The cell division protein ZapB from Capnocytophaga posed the problem of covering a long helical surface on which leucines, isoleucines and valines lie among charged and polar side chains. A binder had to bury the hydrocarbon without stranding the charges beside it. Every structure and every effect on binding described here was computed by a prediction model, and none was measured.

Target sequence, possibly a single domain of the protein: MEEWIQKIELLLPQVQLYVRSLEEKNSMLLGQVEALTHMLDKAQSEKQAYEQKYEALKVTQALLGSDEKRTEAKLKINSLIREIEQCIVQLSQDK

Starting binder, a 74-residue minibinder: DSDDDAKDKEKKKEIFMELLEIFEDLRKEFRKLLKKKKKKNSMSSDEQKEYSDQRSKFAIAKAAMDALEEDIDD

Predicted starting complex, target first:
């Protein structure tokens, strides 16, 4: 019985070092998860910014002279924009 | 080449027609949301997310249209 207790006492420092090693590894892995999460958020934000620039550039490349269909499309589009803005105003109001 | 100029002009028409379709679809979706809000007198969490998504699409489409307007208004 006392020999059994002495064996446990000799093992205790080794168990403590092992637990401390696991705690250090866990802390390191949590840091890696945080860093990867931040990188993912940044990449998603950059992707959205590039998508917005691509759509604007695509439309800008249509700056070749004026013709009747282009003018009619612009007039119709401006009318649609106005209608959408009116809907947004009503959706913002609490009635 | 003069053929390249004609191709660029045709692309410009297609982009305006695509913008027209985008704004028509946006009008339809905003009207749908407005009809639902008037019927229920409120918007659910899912409907508010849809509204925010459609607002973002509208902002992108308007930015694209603003980029084209510099040519037409002069």

The binder met the target with two helices, the first supplying most of the contacts. Each step introduced one mutation into the best design so far, called the reference.

The first mutation, E24M, was predicted to stabilize binding. Glu24, in the binder's first helix, had lain against target Leu80, whereas Met24 packed on target Gln52, Glu55 and Ala56 in a shifted pose. Binder Lys13 and Phe16 reached target Thr60, and binder Met17 reached Leu57, while some contacts, including the salt bridge from binder Lys62 to Glu85, were lost. A flexible, uncharged side chain probably allowed an approach that a carboxylate near Glu55 would resist. The variant became the reference.

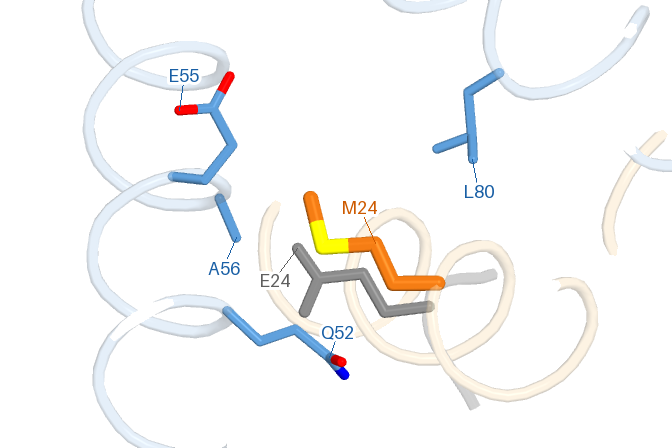
E24M, with the old binder laid onto the new pose, showing the old side chain in gray, the new one in orange and target Gln52, Glu55, Ala56 and Leu80 in blue. These views use one predicted model apiece and draw its polar contacts as dashes; the description keeps to bonds found in a majority of the models.

Predicted affinity following K62R turned out essentially unchanged. In the binder's second helix, arginine kept the lysine's packing on target Ile81 and restored the salt bridge to Glu85. That ion pair may have been worth little in competition with water, and Lys62 was retained.

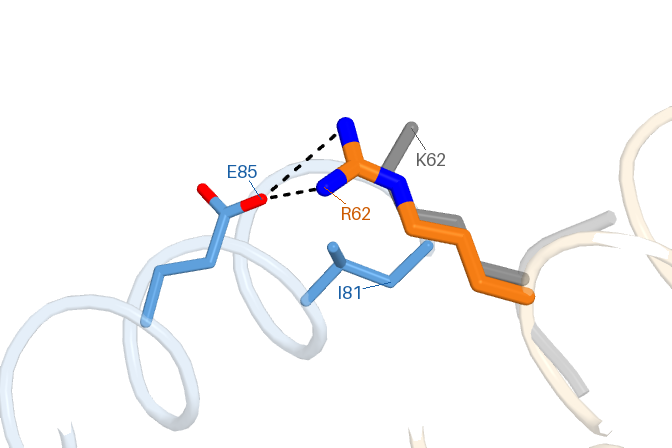
K62R beside target Ile81 and Glu85.

For the R27F variant, predicted affinity relative to the reference fell sharply, and no reliable pose was obtained. Binder Arg27 had laid its aliphatic stem on target Leu80 and Ile84 while pairing its charge with Glu83. A rigid, uncharged ring presumably could not serve both purposes, so the arginine stayed.

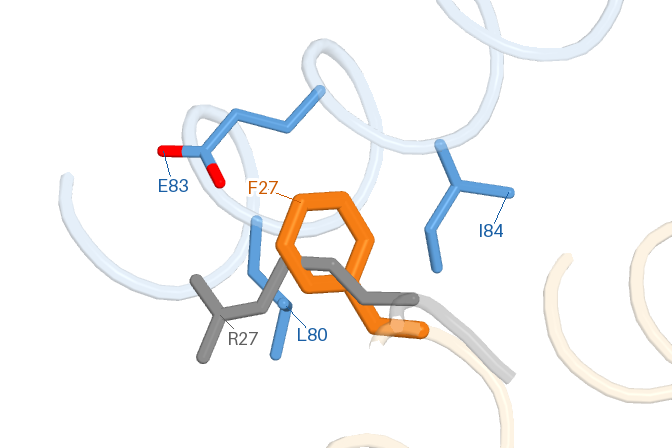
R27F, with the variant laid onto the earlier design's pose, beside target Leu80, Glu83 and Ile84.

L34I was computed to be neutral for binding and was not adopted. Late in the binder's first helix, isoleucine kept the leucine's contacts with target Gln90 and Leu91 and added Cys87, but binder Lys37 stopped packing on Leu91. The two isomers appeared to fill this space about equally well.

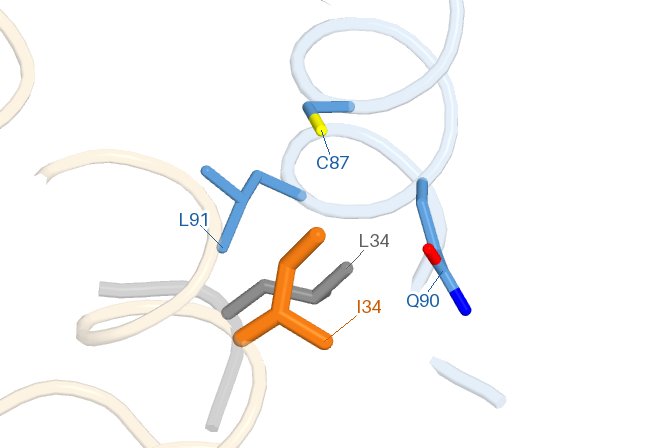
L34I beside target Cys87, Gln90 and Leu91.

Modelled affinity after L20Y came out about the same. Binder Leu20 packed on target Ala56, Val59 and Ile77; tyrosine kept these partners, reached Leu80 and hydrogen-bonded to Glu55. The cost of stripping water from the polar groups may have offset the extra contact, and leucine was retained.

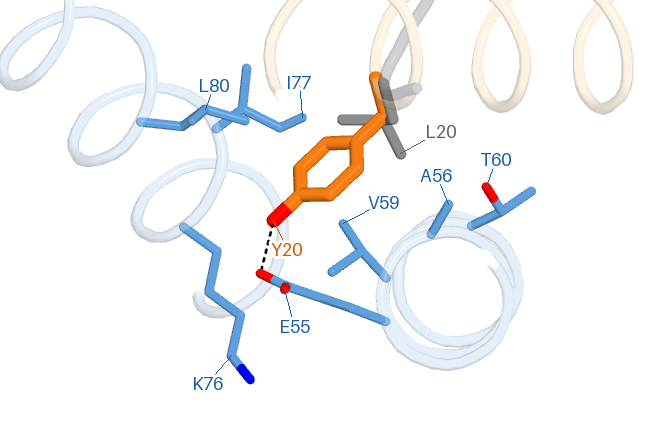
L20Y among target Glu55, Ala56, Val59, Ile77 and Leu80.

With M43N, expected affinity stayed level with the reference. Met43, in a binder loop, only grazed target Leu91, and asparagine made no lasting contact. There was apparently little to lose at this peripheral position, and the mutation was set aside.

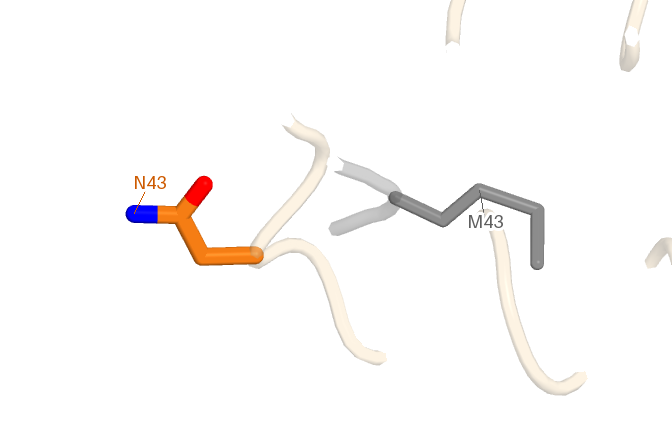
M43N, with the old binder laid onto the new pose and no target residue close enough to be drawn.

The predicted verdict on K28N was neutral. Lys28, in the binder's first helix, had merely brushed target Gln48, whereas the shorter asparagine hydrogen-bonded to Gln52. Such a bond between amides probably just replaced bonds to water, and the reference was unchanged.

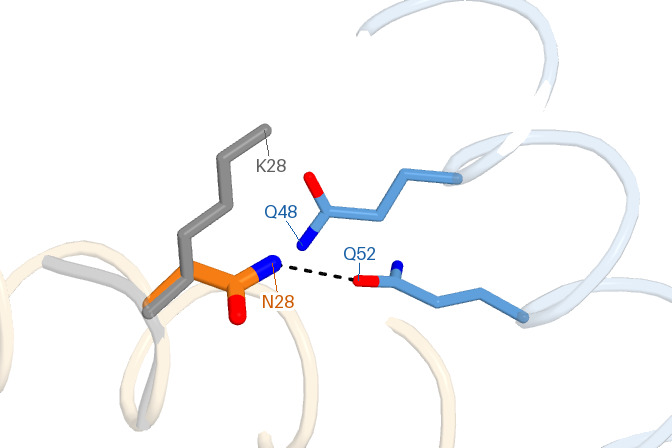
K28N near target Gln48 and Gln52.

Computed affinity following L34F turned out lower, and the mutation was dropped. The ring touched target Gln90 and Leu91 as leucine had, but the far end of the helix rearranged. Binder Phe16 moved from target Thr60 to Lys74 and Ile77, binder Lys13 also left Thr60, and binder Met17 left Leu57. Since isoleucine had been tolerated, the aromatic bulk may have levered the helix away from those contacts.

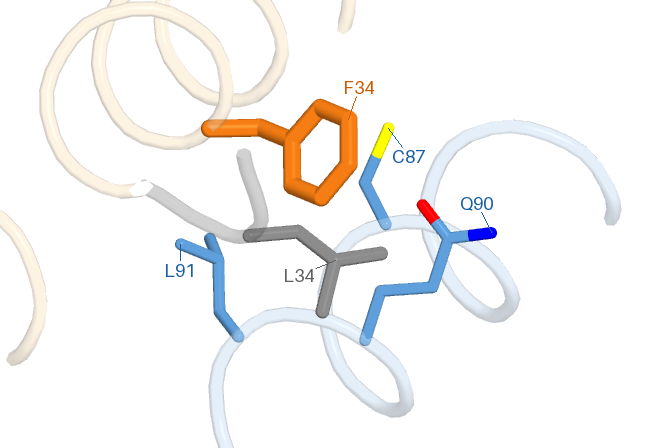
L34F beside target Cys87, Gln90 and Leu91.

For the F23L variant, predicted affinity rose. Phe23, midway along the binder's first helix, had packed on target Leu80, Ile81 and Ile84, and leucine kept only Leu80 and Ile84. Elsewhere, binder Tyr51 gained target Ile88, binder Ile72 gained Leu63, and binder Lys37 bonded to the Gln90 backbone. The smaller side chain plausibly let both helices settle more closely. This design became the reference.

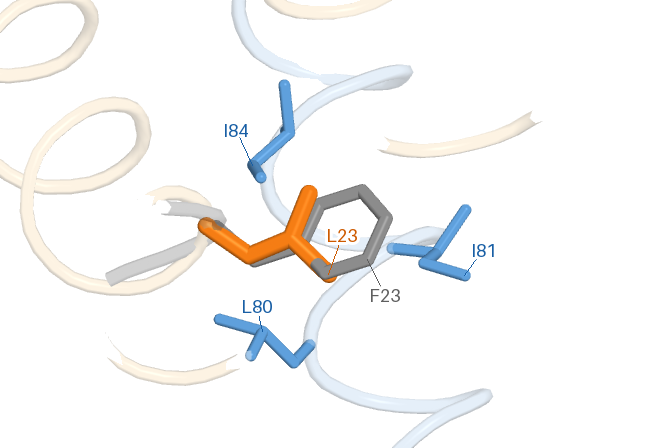
F23L against target Leu80, Ile81 and Ile84.

L34I, retested in the Leu23 background, was predicted to be neutral. Both isomers packed on target Cys87, Gln90 and Leu91. Binder Lys37 and Lys38 lost their hydrogen bonds to Gln90, and Lys37 its packing on Leu91, which suggested that these contacts contributed little. Leu34 remained.

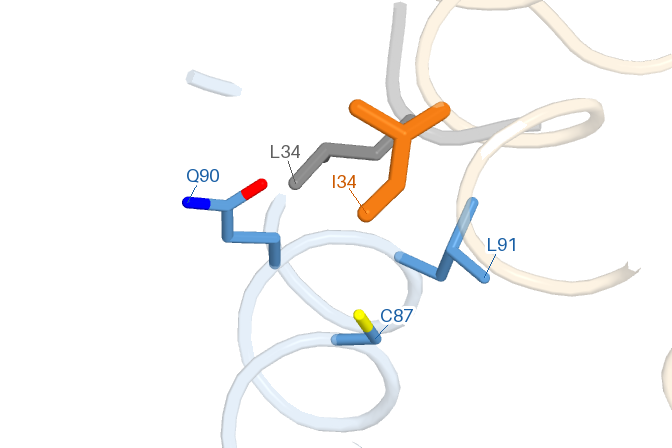
L34I in the Leu23 background, beside target Cys87, Gln90 and Leu91.

Modelled affinity following F16I proved higher. Early in the binder's first helix, Phe16 had packed on target Thr60 and Leu63. Isoleucine kept both and added Leu64, while binder Met24 gained Leu80. A compact, branched side chain seemed to fit between the leucines better than a flat ring, and the mutation was carried into the reference.

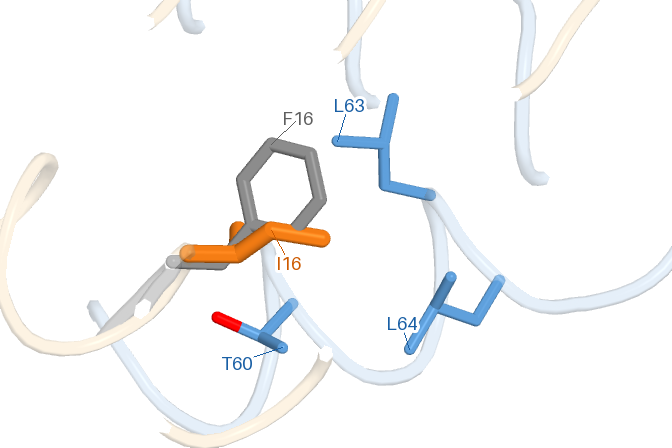
F16I against target Thr60, Leu63 and Leu64.

For Y51F, predicted affinity stayed level. Tyr51, in the binder's second helix, packed on target Leu91 and hydrogen-bonded to Ser92. Phenylalanine gave up that bond but packed on both Ile88 and Leu91. The hydroxyl appeared dispensable, though removing it offered no advantage, and tyrosine was kept.

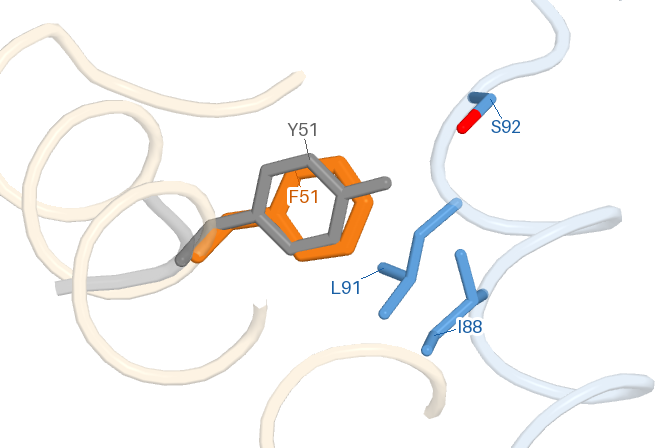
Y51F near target Ile88, Leu91 and Ser92.

Y51L was computed to be neutral for binding. Leucine retained only the contact with target Leu91, and binder Met24 slipped off Leu80. Together with the phenylalanine result, this implied that neither the ring nor the bond to Ser92 was essential. The reference stood.

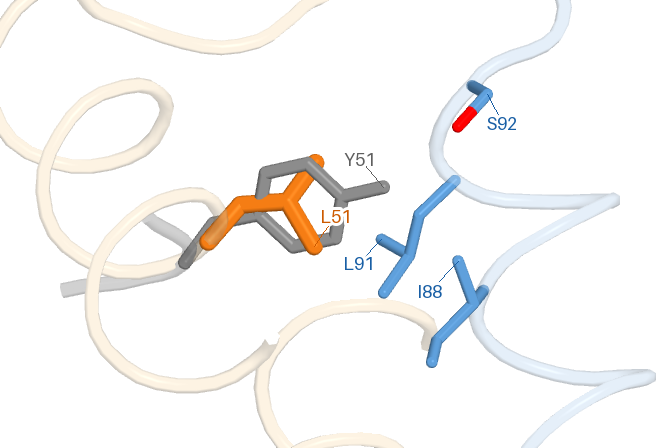
Y51L near target Ile88, Leu91 and Ser92.

Expected affinity following L34I, now in the Ile16 background, was about the same. Packing on target Cys87, Gln90 and Leu91 persisted, and binder Tyr51 gained a hydrogen bond to the Ile88 backbone. Binder Lys37 lost its packing on Leu91, and binder Lys38 its bond to Gln90. The isomers again seemed interchangeable, and leucine stayed.

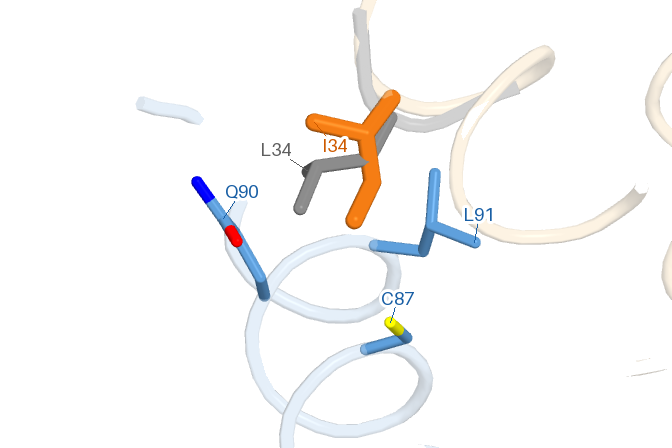
L34I in the Ile16 background, beside target Cys87, Gln90 and Leu91.

For the M17V variant, predicted affinity held steady. Valine preserved the packing of binder Met17 on target Leu57 and Thr60 and also touched Lys53. A short hydrophobic side chain apparently covered this patch as well as a long one, and the mutation was not taken forward.

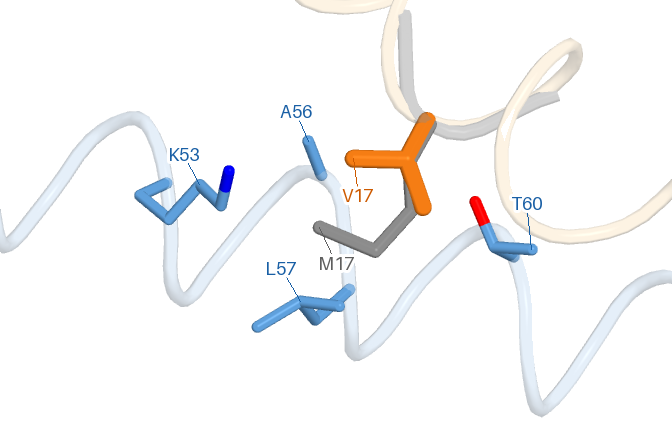
M17V beside target Lys53, Leu57 and Thr60.

K37Q had a neutral predicted effect and was not kept. Binder Lys37 packed on target Leu91 and hydrogen-bonded to the backbone of Leu91 and Gln93. Glutamine held on to Leu91 and exchanged Gln93 for Asp94, while binder Lys38 lost its bond to Gln90. A neutral donor thus seemed to suit these backbone carbonyls as well as a charged one.

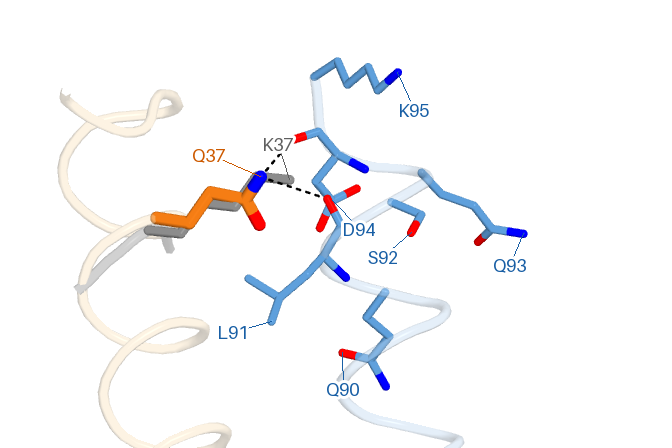
K37Q near target Gln90, Leu91, Gln93 and Asp94.

Computed affinity after D25Q turned out largely unchanged. Asp25, in the binder's first helix, hydrogen-bonded to target Gln52, which the longer glutamine scarcely reached; binder Leu20 meanwhile picked up Thr60. As at position 28, a side-chain bond to Gln52 appeared to matter little. Asp25 was retained.

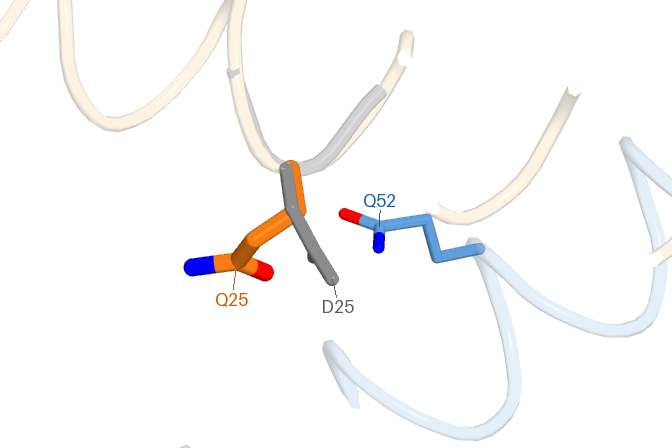
D25Q beside target Gln52.

With K57L, modelled affinity remained level with the reference. Neither side chain at this position in the binder's second helix made sustained contact with the target, so the added hydrocarbon presumably had no partner. The mutation was left out.

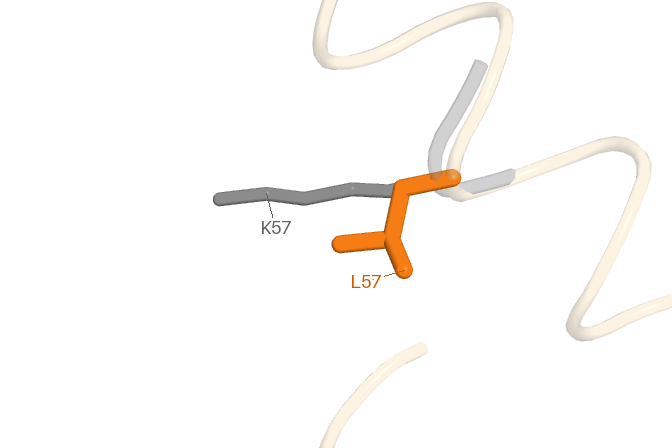
K57L, with no target residue close enough to be drawn.

L23W was predicted to destabilize binding and was rejected. Tryptophan added target Ile77 and Ile81 to the leucine's partners, Leu80 and Ile84, but binder Met24 lost Leu80 and binder Met65 lost Ile77. Leucine had now outperformed both aromatic residues here, suggesting that a bulky ring gained its own contacts by holding other side chains off the target.

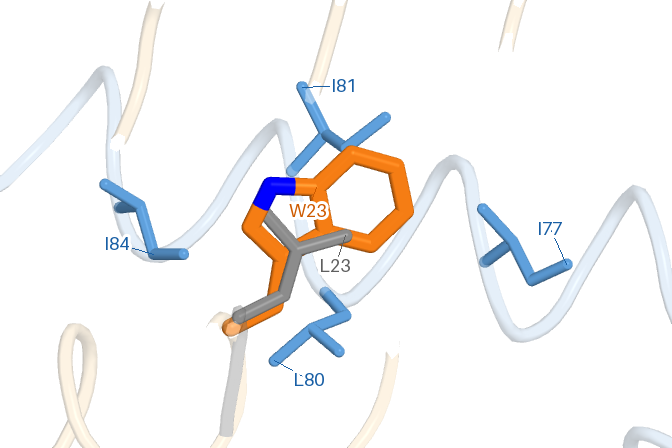
L23W among target Ile77, Leu80, Ile81 and Ile84.

The best design overall combined E24M, F23L and F16I. It was predicted to bind far better than the starting design, with a confidently modelled interface.

Final binder: DSDDDAKDKEKKKEIIMELLEILMDLRKEFRKLLKKKKKKNSMSSDEQKEYSDQRSKFAIAKAAMDALEEDIDD

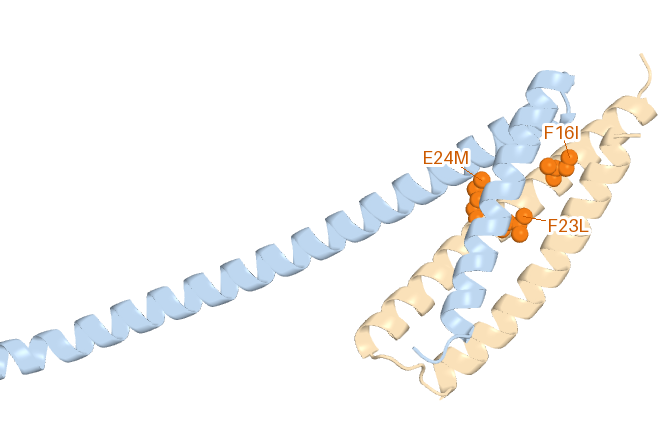
The whole final complex, with the target in pale blue, the binder in pale orange and the side chains that differ from the start as orange spheres.

The predictions favored a stripe of aliphatic side chains along the binder's first helix. It comprised Ile16 on target Thr60, Leu63 and Leu64; Leu23 on Leu80 and Ile84; flexible, uncharged Met24 across Gln52, Glu55, Ala56 and Leu80; and leucine or isoleucine at 34 on Cys87, Gln90 and Leu91. Binder positions 17 and 20 extended the stripe with more latitude, accepting methionine or valine and leucine or tyrosine, respectively. Arg27 appeared central, combining packing with a salt bridge to target Glu83, although only one replacement was tried. Binder Phe30, Arg31, Phe58, Met65 and Ile72 also lined the interface but were never varied.

Added polar bonds to target Gln52, Glu55 or Glu85 brought no predicted gain, and binder positions 37, 43, 51 and 57 tolerated the substitutions tested. Above all, the predictions favored side chains sized to their sites and argued against a carboxylate at binder position 24, the loss of Arg27 to phenylalanine, and aromatic bulk at 16, 23 or 34.